Student: The target is a DUF4279 domain-containing protein from Bacteroidota.

Target sequence: MTEQEIRELIQNELTNKEWGFTEQVLEIHTPVYQDGKIIIENIVDDNNEKIVYLPIVDEHFYLAFWIHTKNKEIIGISIEPGVSIYYKAISENYSSNDLRDITRLEITKSWNKDDQRKSNAGSYGFSCIMIEADKKPDVFERKLDILLSELMKDPDGVKKLSDLADTTIQVVIHYHNGNGMIGGPSLSDKNIKTLADLNLSIDFDFYISGNQYIS

Starting nanobody binder: EVQLVESGGGLVQPGGSLRLSCAASGRTFRIKDMAWYRQAPGKGRELVAGINSGGNTQYADSVKGRFTISRDNAKNTLYLQMNSLRPEDTAVYYCAAVTPRSGSWGIYAPSFYSYWGQGTLVTVSS

Predicted complex (target, then binder):
């Protein structure tokens, strides 16, 4: 399927609301539009299906469409959590350049101790480097696999950073407030072994937002 | 690699109640979303109720207020409490499950579900 075919299929559903869930969601949430067109933040291939992520105005979670590519039809509609996963290494003693030089991996964000924080929040008390292998929406399990695979391109550098700095995998998940029970992320035995081999911890920050369905 | 077995069907009078169970076995830790579907003779399968791993539920309009879906993750069992039964509820009831797709709130077509039970017959008749 082309991206244009995907856009037309989704736009038809948003307009016609043939699925009752579409109507339910649109009563409390608005997909982001630019120049009259929906924004597609990611299209993920999964077992002859595509998962199409639409950002929602003022929210960190997504409206997702599950599309069977052979039949060119919607087979599911959901609110998907917003998942961010990144590696960080922090130090009160090393600069961000010192930390960066320990690994050959590409650093996606960094700052130094005493750099001024935005919004007059003072200065940073430590230097930091971050690696975020996939910034686009997807499920926790795939995003963790991608990040760990990236880190395994330089396992010696990552282990050395763990010896010299405080290192962790940071997980941030934004859930919809649809009810109070939240399903959690899952780690495979391979994920756990890789974290241990790299001397990494993993930390989870969960946020809940969004209007509850009222009708 | 996941097997689903329904039980609890039978003959009941209008206005009566039944409780359906669906026992899951095999690699059940991978199950995310589960649902009950039903199929009356000569008709297609229709959604009755769905539940995700976090307990979010959805119901077909025809059963809202009469049926309650629940799951016991420790026993790997899905339930459907059916109250105020009507003759039009007569159908084979199927348990369905999917792994690993989403930890979200949503609705899906039958083709979304990877695993199905063999069904349990519910007959509502005087």
């Amino acid at each position: 399927m082309t991206e244009q075919e995907i856009r037309e299929l989704i736009q038809n559903e948003l307009t016609n609301k043939e699925w009752g869930f579409t109507e339910q969601v649109l009563e409390i949430h608005t997909p982001v539009y630019q120049d009259g067109k929906i924004i597609i933040e990611n299209i993920v291939d999964d077992n002859n299906e595509k998962i199409v992520y639409l950002p929602i105005v003022d929210e960190h979670f997504y409206l997702a469409f599950w599309i069977h590519t052979k039949n060119k039809e919607i087979i599911g509609i959901s609110i998907e959590p917003g998942v961010s996963i990144y590696y960080k290494a922090i130090s009160e003693n090393y600069s961000s350049n010192d930390l960066r030089d320990i690994t050959r991996l590409e650093i996606t964000k960094s700052w130094n101790k005493d750099d001024q924080r935005k919004s007059n929040a003072g200065s940073y008390g430590f230097s930091c480097i971050m690696i975020e292998a996939d910034k686009k929406p997807d499920v926790f399990e795939r995003k963790l696999d991608i990040l760990l695979s990236e880190l395994m391109k330089d396992p010696d550098g990552v282990k050395k950073l763990s010896d010299l700095a405080d290192t962790t995998i940071q997980v941030v998940i934004h859930y919809h407030n649809g009810n109070g029970m939240i399903g959690g992320p899952s780690l495979s035995d391979k994920n756990i072994k890789t974290l241990a081999d790299l001397n990494l911890s993993i930390d989870f920050d969960f946020y809940i937002s969004g209007n509850q369905y009222i009708s | 690699e996941v097997q689903l077995v329904e039980s609890g069907g039978g003959l009941v009078q209008p206005g009566g109640s039944l409780r359906l169970s669906c026992a899951a076995s095999g690699r059940t830790f991978r199950i995310k979303d589960m649902a009950w579907y039903r199929q009356a003779p000569g008709k297609g399968r229709e959604l009755v109720a769905g539940i995700n791993s976090g307990g979010n539920t959805q119901y077909a309009d025809s059963v809202k207020g009469r049926f309650t879906i629940s799951r016991d993750n420790a026993k790997n069992t899905l339930y459907l409490q059916m109250n105020s039964l009507r003759p039009e509820d007569t159908a084979v009831y199927y348990c369905a499950a999917v792994t690993p797709r989403s930890g979200s709130w949503g609705i899906y077509a039958p083709s979304f579900y990877s695993y199905w039970g063999q069904g349990t017959l519910v007959t509502v008749s005087s």

Tutor: Every structure and binding effect we discuss is computed, not measured.

Student: Does W105Q+G106M, in the binder's CDR3 loop, cost us any binding?

Tutor: Yes, predicted binding drops against the start, our reference until something beats it. W105 nestles against target F21, I28, I79, H176 and Y213, while G106 grazes the surface. The variant cannot be placed reliably. Losing the aromatic ring or crowding the glycine's space could be responsible.

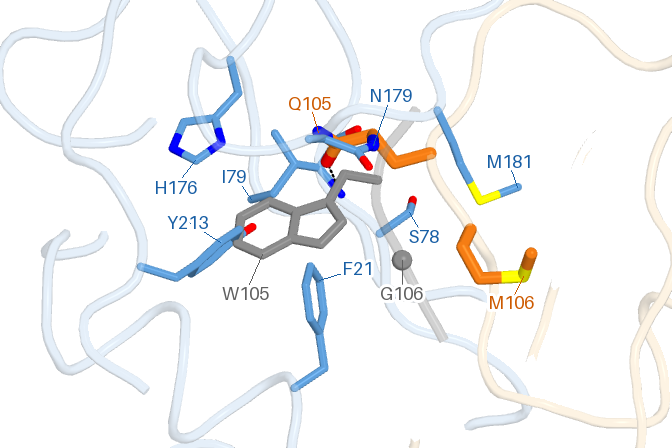
W105Q+G106M near target F21, I79, H176 and Y213, with old side chains gray, new ones orange and target residues blue. Dashes in these pictures mark polar contacts in a single prediction; the discussion ignores those that don't recur across predictions.

Student: Does N56S, in CDR2, strengthen binding?

Tutor: No, predicted binding stays about the same. Asparagine rests against target N179, whereas serine hydrogen-bonds to the backbone of target G178. That looks like an even trade, and we keep N56.

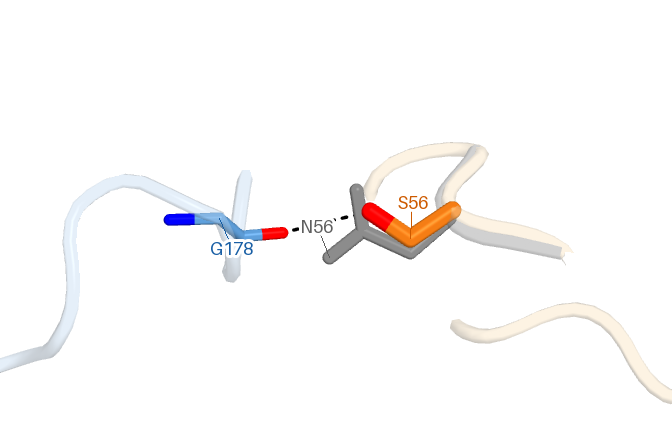
N56S beside target G178, with the old binder overlaid on the new pose.

Student: Does R101K+F112D, in CDR3, strengthen or weaken the complex?

Tutor: It weakens the modelled complex. R101 forms a salt bridge with target E49, and both original residues lean on target W66. No dependable structure emerges, but lysine and aspartate may cover that tryptophan poorly.

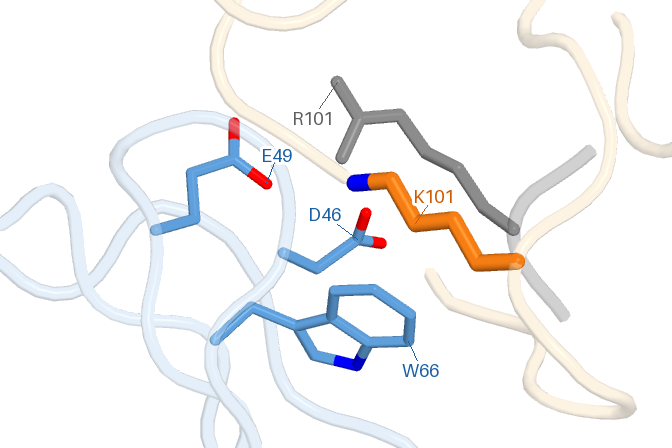
R101K near target D46, E49 and W66, with the variant overlaid on the earlier pose.

Student: Does A109P, also in CDR3, weaken the interaction?

Tutor: No, the predicted interaction tightens greatly, making this the reference. Proline gives up alanine's backbone hydrogen bond with target I75, but still touches I75 and adds target W66. Its ring probably suits this hydrophobic patch and may stiffen the loop. Binder N56, D61 and Y108 also gain hydrogen bonds to target N179, G20 and E80, respectively.

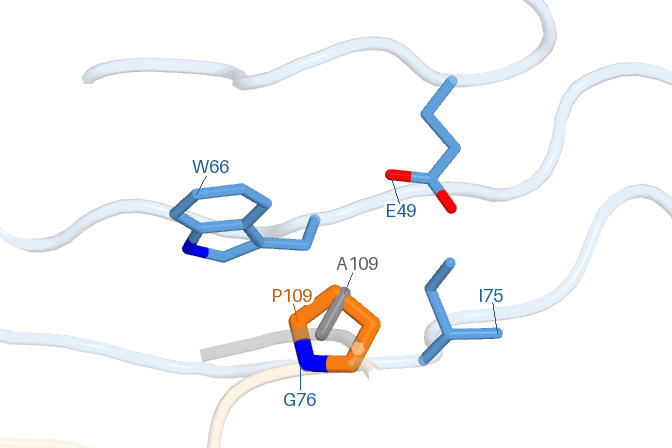
A109P near target W66 and I75, with the old binder overlaid on the new pose.

Student: Does I107T+F112L, on either side of that proline, cost us anything?

Tutor: Yes, a great deal of predicted binding is lost. I107 lies against target W19 and F21, and F112 against target W66. The variant's placement is uncertain, but a small polar threonine and a ringless leucine plausibly suit these aromatic surfaces less well.

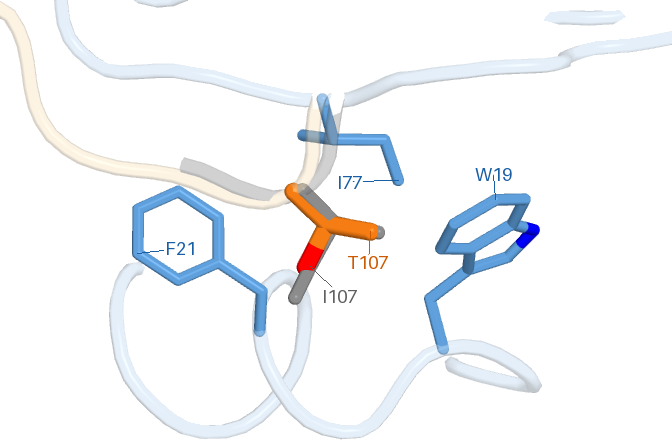
I107T beside target W19, F21 and I77.

Student: Does R101H+S104G, in CDR3, strengthen binding?

Tutor: Yes, computed binding strengthens, and both replacements enter the reference. Beforehand, R101 has a salt bridge to target E80, and S104 hydrogen-bonds to the same residue. Both bonds go: histidine only brushes target G183 and G184, and glycine skims the surface around E80. The contacts don't explain the gain.

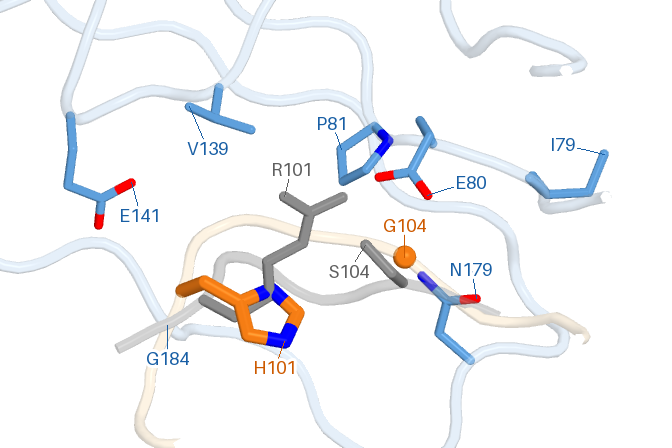
R101H+S104G near target E80, N179 and G184.

Student: Does W105Y+G106W strengthen or weaken the complex?

Tutor: It sharply weakens the predicted complex, leaving no trustworthy pose. In the reference, W105 touches target N179 and shares a backbone hydrogen bond with target I79. G106 sits by target F21, I77 and S78, where a bulky tryptophan might push the loop away.

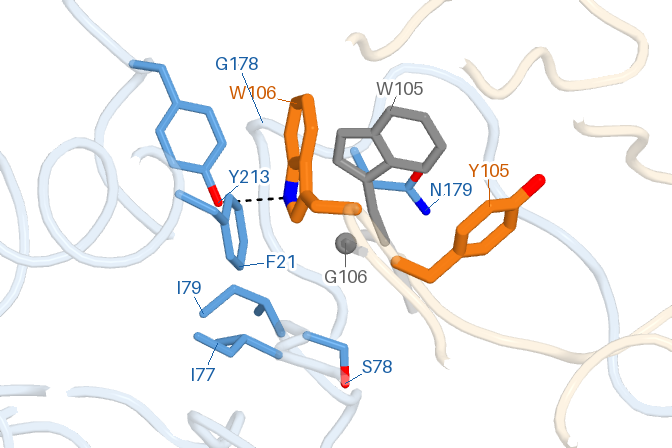
W105Y+G106W among target F21, I77, S78 and I79.

Student: Does G104Y weaken the interaction?

Tutor: Yes, the modelled interaction weakens. Like glycine, tyrosine makes only glancing contact, here with target I79, N179 and M181. Binder W105 actually gains packing, so the contacts give no clear cause. Perhaps the loop prefers a small residue here.

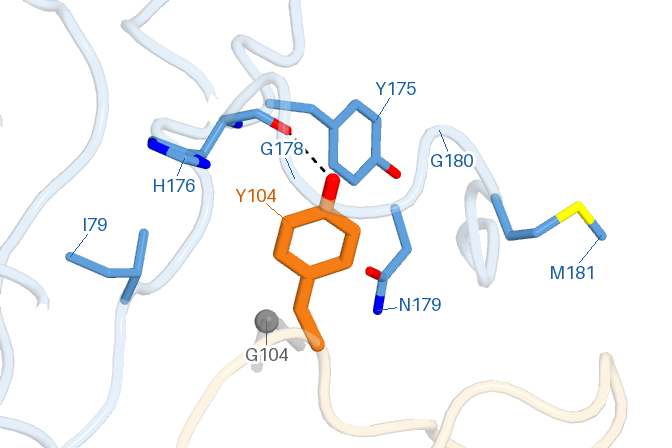
G104Y near target I79, N179 and M181.

Student: Does N56L+Y108Q, spanning CDR2 and CDR3, cost us binding?

Tutor: Yes, predicted binding falls. Either residue at binder position 56 merely grazes the target loop around N179. Y108, however, rests on target W66 and S78 and hydrogen-bonds to target E80, all of which glutamine scarcely reaches. The missing ring seems the likelier cause.

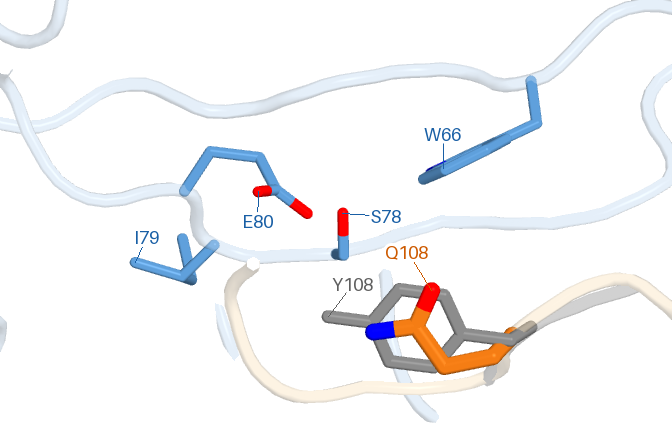
Y108Q beside target W66, S78 and E80.

Student: Does N52V+H101K, in those same loops, strengthen binding?

Tutor: No, binding is expected to get weaker. Valine loses N52's faint contact with target G180 and M181. Lysine, like histidine, brushes target G183 and G184, and it approaches target E141 without forming a salt bridge. Such small shifts leave the cause unclear.

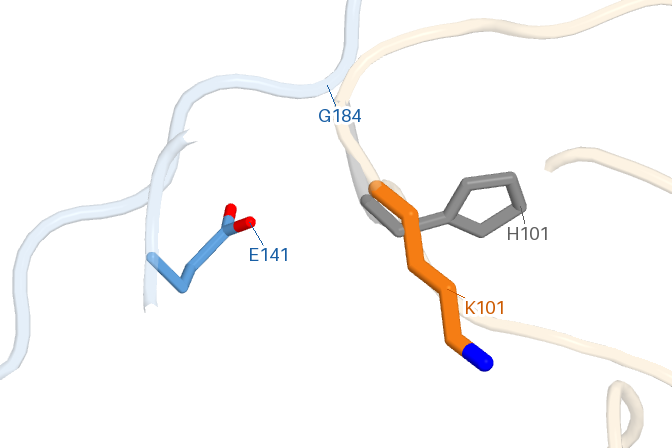
H101K near target E141 and G184.

Student: Does W105V+Y108R strengthen or weaken the complex?

Tutor: It weakens the computed complex. Valine keeps the backbone bond with target I79 but loses packing on target N179. Arginine still meets target W66 and forms a salt bridge with target E80, while binder I107 slips off target F21. The charge pair apparently cannot make up for the lost aromatic rings.

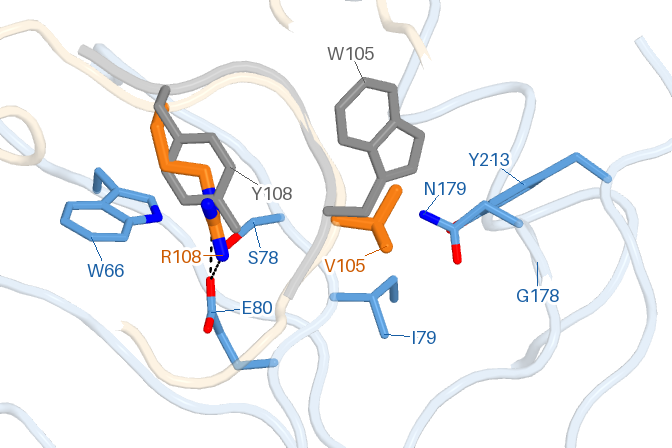
W105V+Y108R near target W66, I79, E80 and N179.

Student: Does W105Y+Y108F weaken the interaction?

Tutor: No, the predicted interaction is essentially unaffected, so the reference stands. Y105 keeps the backbone bond, settles against target F21 and I79, and hydrogen-bonds to target H176 and Y213. F108 loses the bond to target E80 but stays on W66 and S78. Aromatic rings seem to suffice, which casts suspicion on G106W in the earlier round with W105Y.

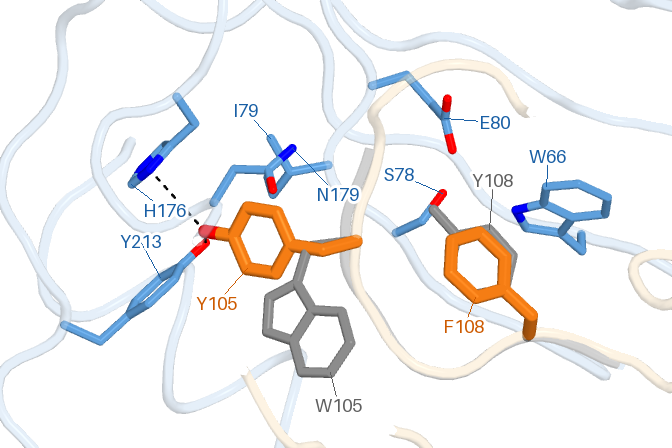
W105Y+Y108F among target W66, S78, H176 and Y213.

Student: Does S111K, in CDR3, cost us anything?

Tutor: No cost; predicted binding holds. Serine's hydrogen bond to target E49 gives way to salt bridges with target D46 and E49. The price of stripping water from those charges may cancel the benefit. We keep S111.

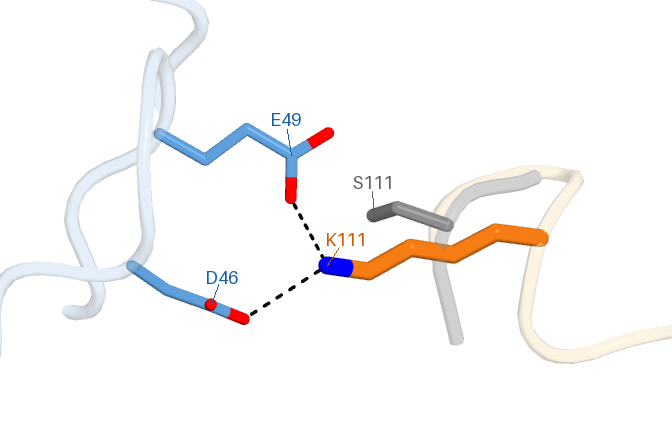
S111K beside target D46 and E49.

Student: Does P100G+H101L, in CDR3, strengthen binding?

Tutor: Yes, modelled binding strengthens, and both replacements are kept. These positions touch the target only lightly, shifting from around its G183 and G184 toward V139, E141 and S186. Elsewhere, binder K32 gains a hydrogen bond to target S186 and W105 gains packing on target F21 and Q24, though F112 leaves target W66. The loop may be resettling, but neither replacement can take the credit alone.

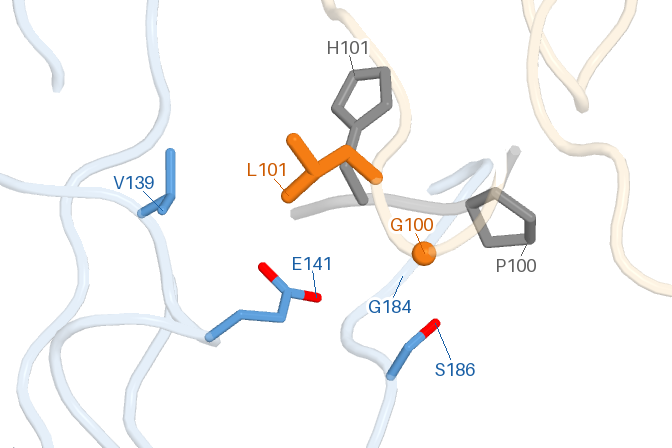
P100G+H101L near target V139, E141, G184 and S186.

Student: Which design is best overall?

Tutor: That last one, carrying P100G+R101H+S104G+A109P. Its predicted binding is far better than the start's, and its interface is modelled with confidence.

Final sequence: EVQLVESGGGLVQPGGSLRLSCAASGRTFRIKDMAWYRQAPGKGRELVAGINSGGNTQYADSVKGRFTISRDNAKNTLYLQMNSLRPEDTAVYYCAAVTGLSGGWGIYPPSFYSYWGQGTLVTVSS

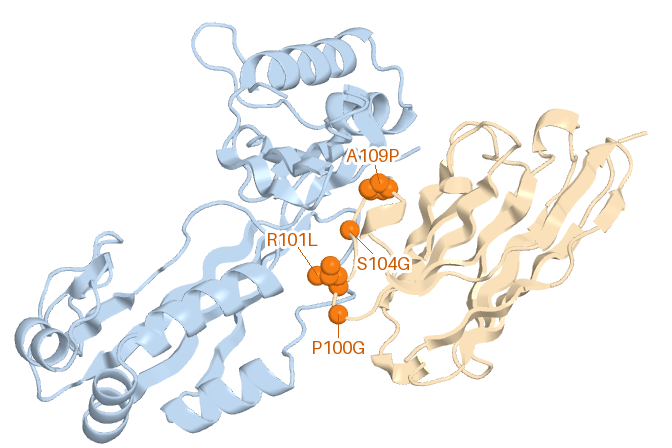
The whole final complex, with the target pale blue, the binder pale orange and side chains that differ from the start as orange spheres.

Student: So what does this target want from a binder?

Tutor: The predictions favor a hydrophobic CDR3 stretch whose backbone pairs with target I77 and I79. It carries an aromatic at 105 against target F21, H176 and Y213, isoleucine at 107 against target W19 and F21, and an aromatic at 108 over target W66 and S78. Proline at 109, against target W66 and I75, gives the clearest single gain. Around this core, polar binder residues K32, S53, N56, D61 and S111 supply hydrogen bonds.

They also favor glycine at 100, 104 and 106 and leucine at 101, although most of that evidence comes from paired replacements. They argue against bulk at 104 or 106, against removing the rings at 105, 108 or possibly 112, and against counting on extra salt bridges to improve binding.